Q: The target is cyanate hydratase from Polaromonas sp., with this sequence: MNRNDITEKIITTKVAKGITWESVAKKVGLSKEWVTAGCLGQMTFDEKQAKVVGKIFGLTAEEQKWLQVVPYKGSLPTPVPTDPLIYRWYEIVSVYGTTIKELIHEEFGDGIMSAIDFSMDIVRQPDPKGDRVNVVLSGKFLPYKTY

The starting minibinder is: GKSPKELYEESQVELFNAFLAAFRSKGNLEEELIEVRKKIRKFLKNGGTILEVNSLMVNAASQARKFLPQKELSEIGSEIEYVVMEIALAMQ

Backbone model:
């Protein structure tokens, strides 16, 4: 048994019982983006959170311990996935990564955006011509230190 | 001795714990950051990647939310991110 086995059980159960990631997040008491990442093996739950997730997905105490273990390397089986939705994010970075860097540096100076003081929000934007996907990323700007 | 896989897994756990210790530092953060640097270099030597370093850091920060208010999490987290960025830039 490994951490990936637990992720598979969660996904299988989610489909079988019609569970939504949003409903899981509400019960855990954190954002749907963070809790979904945790269920998919990319964040670590504490014991209390692991029990909540375990109740939702029928996980044993041993399986719940796996939710609390240091995550495995990355979430994707290959460096560049073939899934069209996931691949689109790679294309965005490929085409616009340097633009993002140039514009952030022009506005904020030399540095990066925090991955720790960071949030993500995924929201449907209604549109009569077809609804849009809004992804809002917010991270603290970290100016590079001189040395 | 230990296999390459065992050395990798051991260094991964050590690095995660070093990140957590930095969040728990209570006034000795610079000493903990010295240990973080050592554990990052050890993890990279044993087959870890900079992307995996970042993942371990973010997961340690997630654990730290349980015992730190957001202000301290952000402040300590920024110092840890600077350490990771310095090592990443040196790898170029």
């Amino acid at each position: 048994m490994n951490r990936n086995d637990i992720t598979e059980k969660i996904i299988t159960t989610k489909v079988a019982k019609g569970i939504t990631w949003e409903s899981v997040a509400k019960k855990v008491g954190l954002s749907k983006e963070w809790v979904t990442a945790g269920c998919l093996g990319q964040m670590t739950f504490d014991e209390k959170q692991a029990k909540v997730v375990g109740k939702i997905f029928g996980l044993t105490a041993e399986e719940q311990k796996w939710l609390q273990v240091v995550p495995y390397k990355g979430s994707l089986p290959t460096p560049v996935p073939t899934d069209p939705l996931i691949y689109r994010w790679y294309e965005i970075v490929s085409v616009y990564g340097t633009t993002i860097k140039e514009l952030i540096h022009e506005e904020f100076g030399d540095g990066i955006m925090s991955a720790i003081d960071f949030s993500m929000d995924i929201v449907r934007q209604p549109d009569p011509k077809g609804d849009r996907v809004n992804v809002v990323l917010s991270g603290k700007f970290l100016p590079y230190k001189t040395y | 001795g230990k296999s390459p896989k065992e050395l990798y897994e051991e260094s991964q756990v050590e690095l995660f714990n070093a990140f957590l210790a930095a969040f728990r530092s209570k006034g000795n953060l610079e000493e903990e950051l010295i240990e973080v640097r050592k554990k990052i270099r050890k993890f990279l030597k044993n087959g870890g990647t900079i992307l995996e370093v970042n993942s371990l850091m973010v997961n340690a920060a997630s654990q730290a939310r349980k015992f730190l208010p957001q202000k301290e999490l952000s402040e300590i987290g920024s110092e840890i991110e600077y350490v990771v960025m310095e090592i990443a830039l040196a790898m170029q």

A: Every structure and binding outcome here is a prediction drawn from a modeled interface, not a measurement.

Q: Do the binder replacements L73→R, E81→L and Y82→V compromise recognition of the target?

A: Yes, predicted recognition is severely compromised, so the starting design remains the current lead. All three sit in helix 4. Originally, E81 hydrogen-bonds to target S114 and the A115 backbone, Y82 rests against target L142, P143 and K145, and L73 grazes target I116. The candidate has no reliable pose, and the blame cannot be divided.

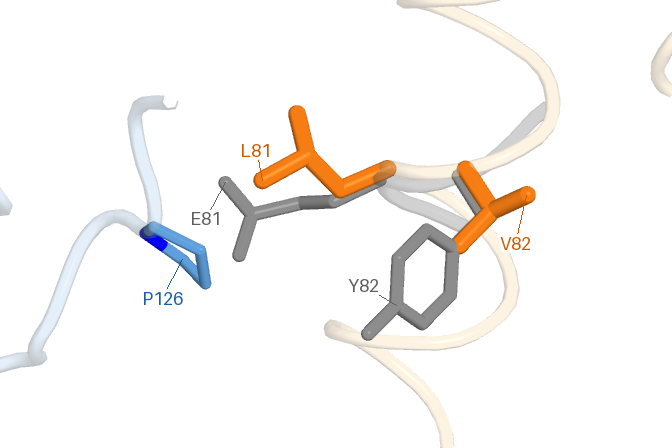
E81→L and Y82→V with target P126, the old binder laid onto the new pose; old side chains are gray, new ones orange and target residues blue. Dashes in these pictures mark polar contacts in a single prediction; the discussion ignores those that don't recur across predictions.

Q: What happens to affinity with S62→Y, K66→N and L89→K?

A: Predicted affinity holds steady, and the lead stays. In helix 3, Y62 keeps serine's contact with target W34 but loses its hydrogen bond, while N66 trades a salt bridge with target D46 for hydrogen bonds to D46 and Q49. K89 meets target Y144 as leucine does, plausibly through lysine's long hydrocarbon stem.

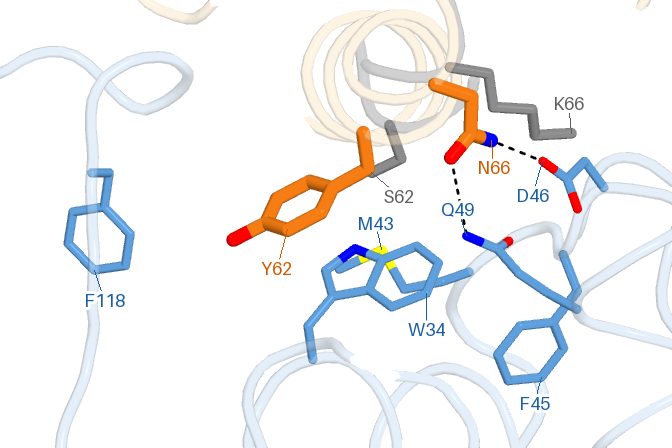
K66→N and S62→Y with target W34, D46 and Q49.

Q: Can you tell me whether E52→I makes this a weaker binder?

A: Not weaker, just about equivalent in the prediction, and it is not kept. E52 in helix 3 leans on target K73, whereas isoleucine finds no lasting partner. Contacts gained elsewhere, including binder N59 against target V70, may compensate.

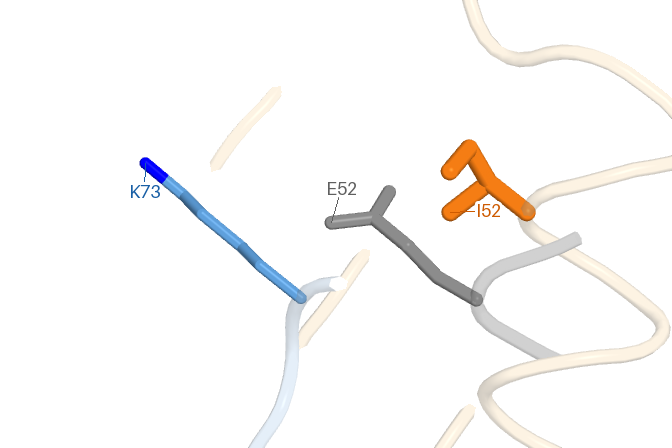
E52→I with target K73.

Q: Would the candidate with N59→Y, S74→Q and Y82→M bind less well than the current lead?

A: Yes, it is predicted to bind far less well, with no dependable pose. In the lead, N59 hydrogen-bonds to the target's T44 backbone, S74 to target D117 and K140, and Y82 to the target's P143 backbone. Such bonds need the right reach and direction, which these replacements may spoil.

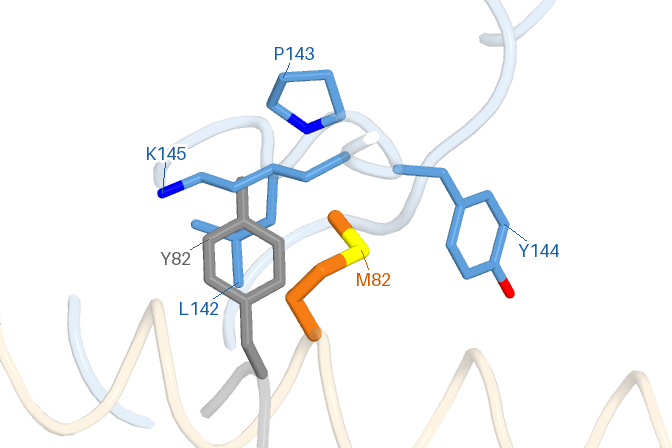
Y82→M with target L142 through K145.

Q: Do E52→Q, E79→N and Y82→M leave binding intact?

A: No, they impair predicted binding, and the pose is uncertain. Neutral asparagine cannot reproduce the salt bridge from E79 in helix 4 to target K145, and methionine lacks the ring and hydroxyl of binder Y82. Either could matter, as could removing the charge beside target K73.

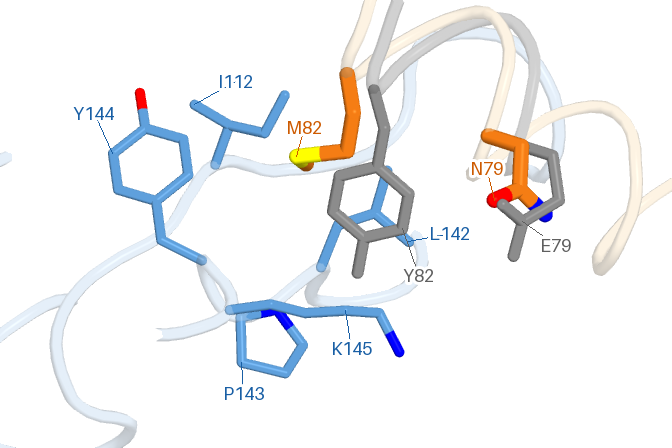
Y82→M and E79→N with target I112 and L142 through K145.

Q: Does S62→V compromise recognition?

A: Yes, modeled recognition is compromised. Serine touches and hydrogen-bonds to target W34, while valine sits against target T44 instead. Binder V58 and K66 also lose packing against target A115 and D46, respectively. A short, branched side chain without a hydroxyl seems poorly suited to engaging that tryptophan.

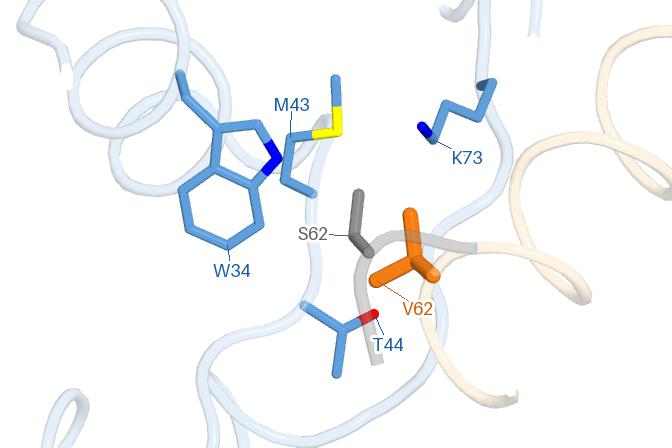
S62→V with target W34, M43 and T44.

Q: What happens to affinity when S55→V is introduced?

A: Predicted affinity rises, and this candidate becomes the current lead. S55 in helix 3 has no stable target contact, while valine brushes target P71 and Y72. A nonpolar side chain may suit those rings, though such light contact explains the gain only partly.

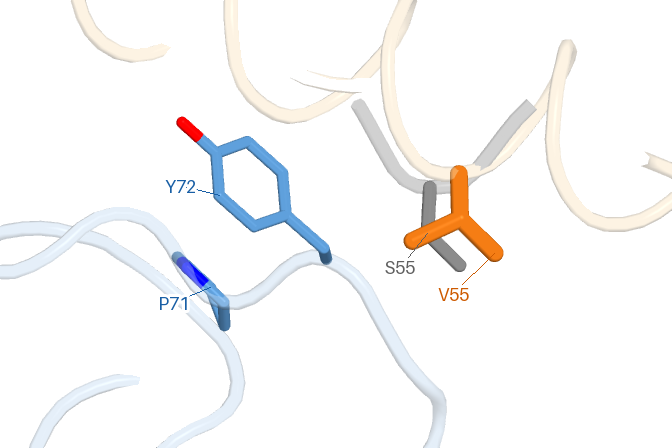
S55→V with target P71 and Y72.

Q: Do V58→I, A61→S and Y82→E make this a weaker binder?

A: Yes, it is predicted to be weaker. In helix 3, I58 and S61 preserve the contacts with target A115 and I116. E82 forms a salt bridge with target K145 but gives up tyrosine's hold on target L142 and P143, including the backbone hydrogen bond. The charge pair may be a poor exchange, although that replacement is not isolated.

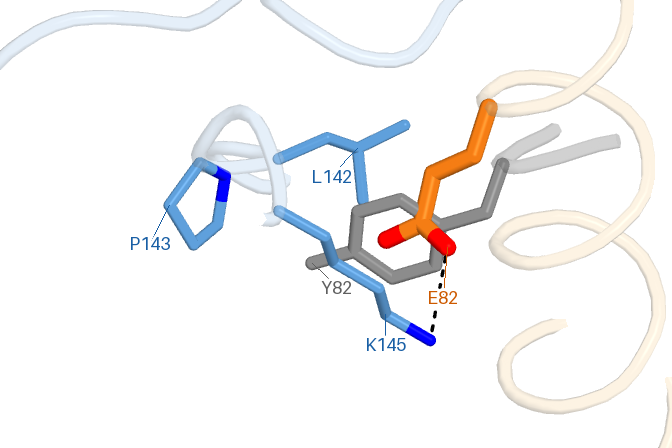
Y82→E with target L142, P143 and K145.

Q: Would the candidate with Q12→N, R24→K and K66→N bind less well than the current lead?

A: No, it is expected to bind about as well, and the lead stays. In helix 1, the shorter N12 only skims target Y72, where glutamine makes fuller contact, and position 24 has no regular partner either way. N66 still touches target D46 but lacks lysine's hydrogen bond to target Q49.

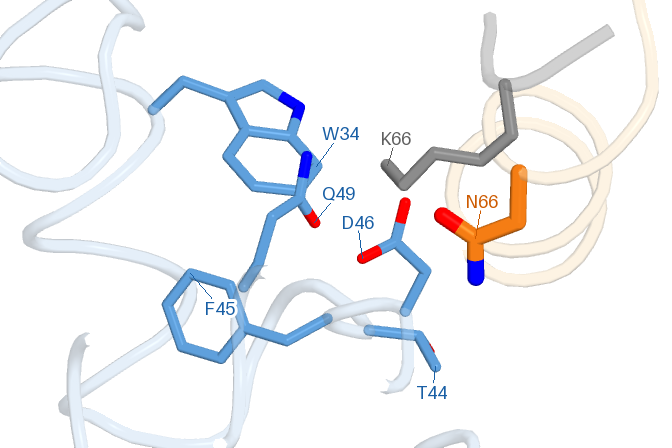
K66→N with target T44, D46 and Q49.

Q: Do Q12→V, S62→W and L89→K leave binding intact?

A: Yes, and they improve predicted binding, so all three join V55 in the current lead. Each keeps its target partner: V12 has Y72, W62 has W34, and K89 has Y144. Binder Y8 also gains contact with target K73, and V55 settles against target Y72. Tryptophan may offer W34 a broader aromatic surface, but no single replacement can take the credit.

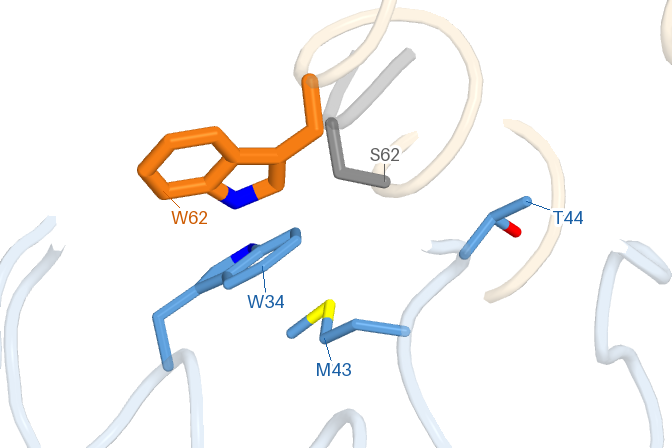
S62→W with target W34, M43 and T44.

Q: Does Y82→H compromise recognition?

A: Yes, predicted recognition suffers. Histidine retains the hydrogen bond to the target's P143 backbone and the contact with K145, but no longer lies against L142 and P143. This suggests that tyrosine's larger ring matters beyond the hydrogen bond.

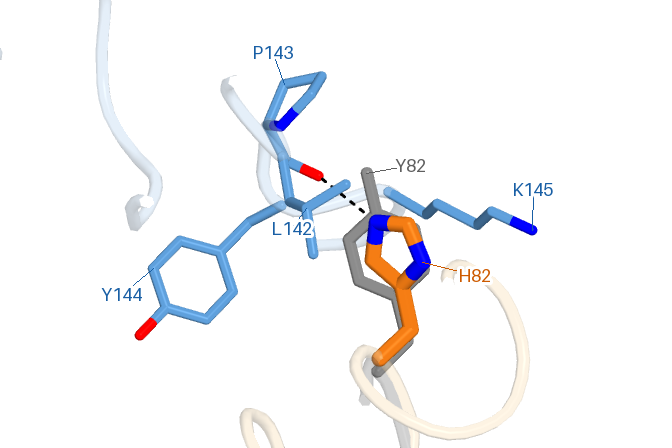
Y82→H with target L142 through K145.

Q: What happens to affinity with F16→I, N59→M and K89→F?

A: Predicted affinity falls sharply, and no trustworthy pose emerges. In the lead, F16 in helix 1 covers target V70, K89 meets target Y144, and N59 hydrogen-bonds to both the backbone and side chain of target T44. Methionine cannot reproduce those bonds, a plausible cause that remains entangled with the other replacements.

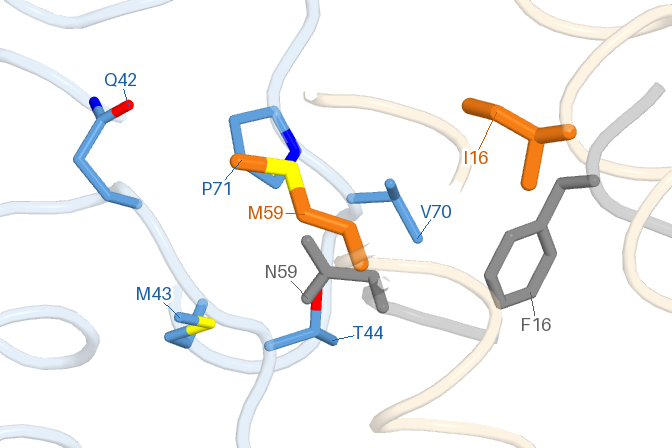
N59→M and F16→I with target T44, V70 and P71.

Q: Can you tell me whether L56→V makes this a weaker binder?

A: Not weaker, just comparable as modeled, so the lead keeps leucine. Both side chains reach target Y72 from helix 3, suggesting that a smaller nonpolar residue suffices. Binder V58 and N59 gain contact with target M43, while Y8 loses target K73.

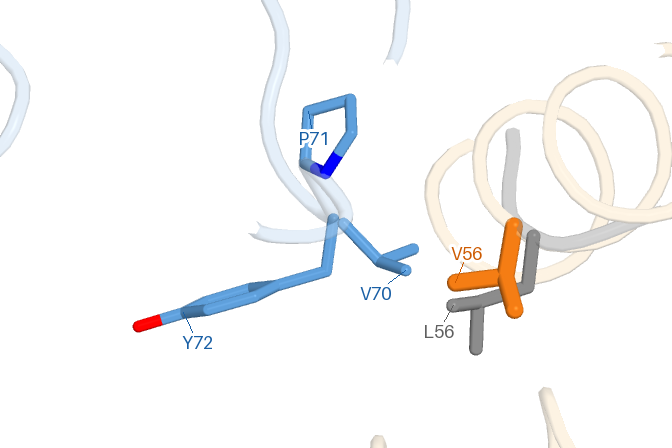
L56→V with target V70, P71 and Y72.

Q: Would the E79→W candidate bind less well than the current lead?

A: Yes, far less well by prediction. Glutamate pairs with the positive charge of target K145, which bulky, neutral tryptophan cannot do. Without a credible pose, it is unclear whether the lost salt bridge or the added bulk matters more.

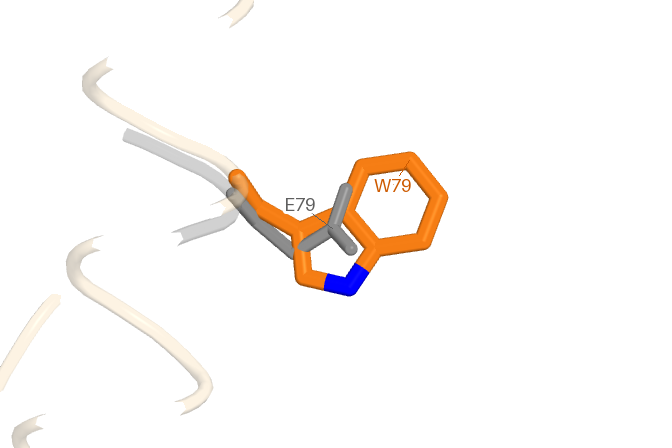
E79→W, with the old binder laid onto the new pose.

Q: Does E81→I leave binding intact?

A: No, it greatly impairs predicted binding and leaves the pose unresolved. E81 nestles among target S114, I116 and L142, hydrogen-bonding to S114 and the A115 backbone. Isoleucine's side chain cannot accept hydrogen bonds, so this site appears to need a polar partner despite its greasy neighbors. The earlier candidate containing E81→L fits that reading.

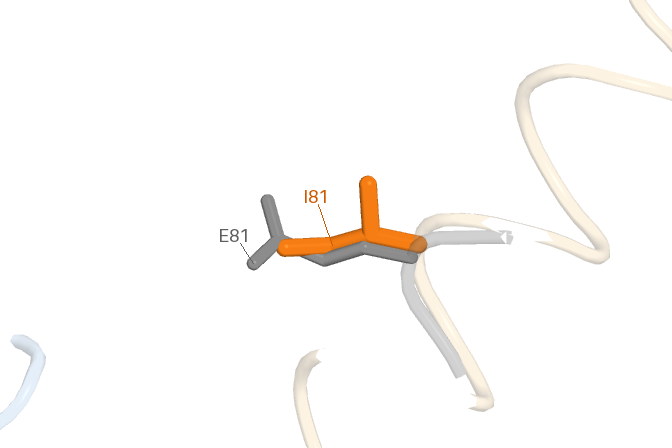
E81→I, with the old binder superimposed on the new pose.

Q: Do V12→N, W62→F and K66→N compromise recognition?

A: Yes, computed recognition is compromised. F62 keeps target W34 and adds M43, and N66 gains backbone hydrogen bonds to target T44 and D46. However, N12 hardly reaches target Y72, and binder Y8 and V55 lose their hold on that ring, although F16 gains one. Thinner cover there may outweigh the gains.

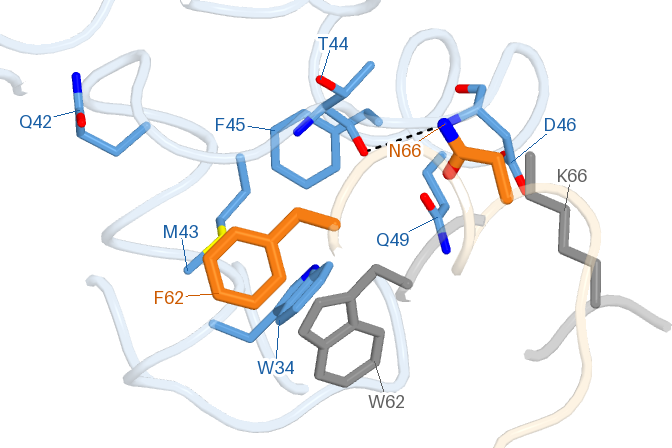
W62→F and K66→N with target W34, M43, T44 and D46.

Q: What happens to affinity with L73→I, V83→I and M91→Q?

A: Predicted affinity rises, and these three helix 4 replacements enter the current lead. I73 only grazes target I116, as leucine does, and positions 83 and 91 have no persistent target contact before or after. Binder V58 gains contact with target M43, but the contacts do not clearly explain the improvement.

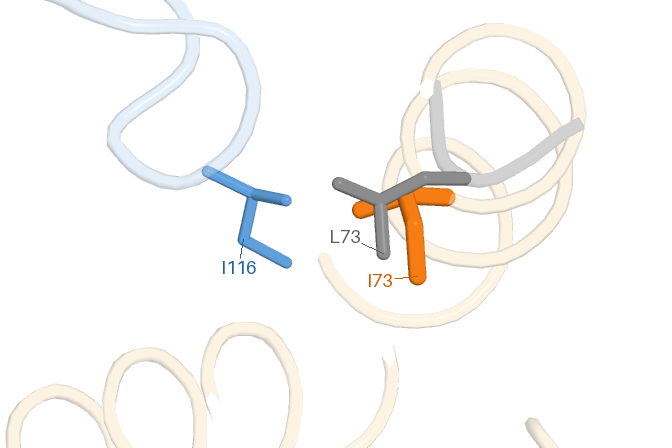
L73→I with target I116.

Q: Do F16→Q, I73→R and Y82→Q make this a weaker binder?

A: Yes, much weaker in the prediction, with no convincing pose. The binder loses the aromatic rings facing target V70 and target L142, P143 and K145, and acquires a charge near the target's nonpolar I116. Any of these may contribute.

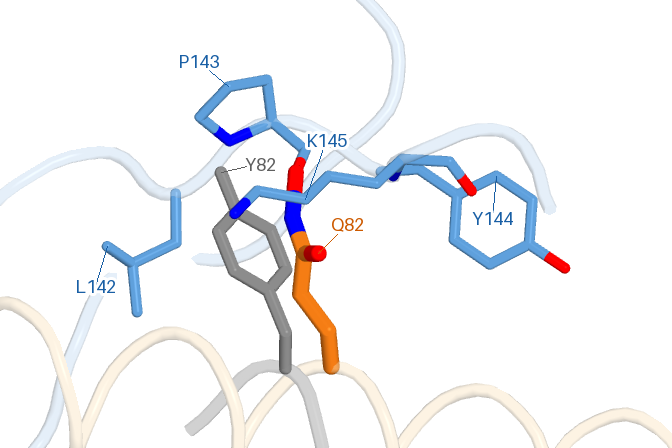
Y82→Q with target L142 through K145.

Q: Which design is best overall?

A: The lead carrying Q12→V, S55→V, S62→W, L73→I, V83→I, L89→K and M91→Q. It is predicted to bind far better than the start, with moderate confidence in its interface. Its sequence is: GKSPKELYEESVVELFNAFLAAFRSKGNLEEELIEVRKKIRKFLKNGGTILEVNVLMVNAAWQARKFLPQKEISEIGSEIEYIVMEIAKAQQ

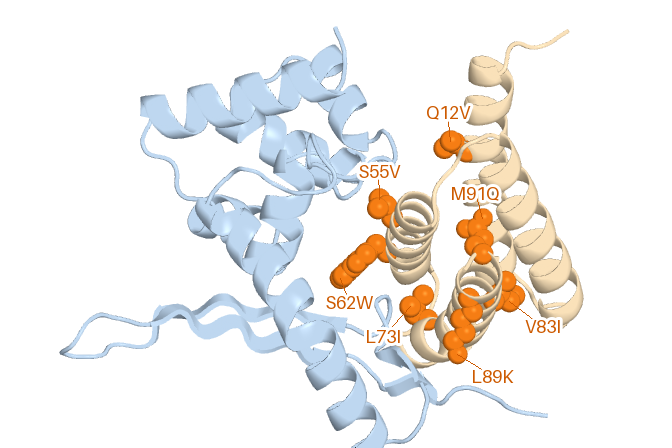
The whole final complex, with the target pale blue, the binder pale orange and side chains that differ from the start as orange spheres.

Q: What does this target want from a binder?

A: The predictions most clearly favor three residues in helix 4: glutamate at 79 to pair with target K145, glutamate at 81 to hydrogen-bond with target S114 and A115, and tyrosine at 82 to cover target L142 and P143.

In helix 3, they favor a small nonpolar residue at 55, beside target P71 and Y72. Less certainly, because the evidence comes from combined replacements, they favor hydrogen-bonding asparagine at 59 for target T44, tryptophan at 62 for target W34, and nonpolar residues at 12 and 16 in helix 1 for target Y72 and V70. Binder positions 52, 56, 66 and 89 appear more tolerant.

The predictions disfavor hydrophobic replacements for either key glutamate and valine at 62, and every candidate that gives up the tyrosine at 82 fares worse.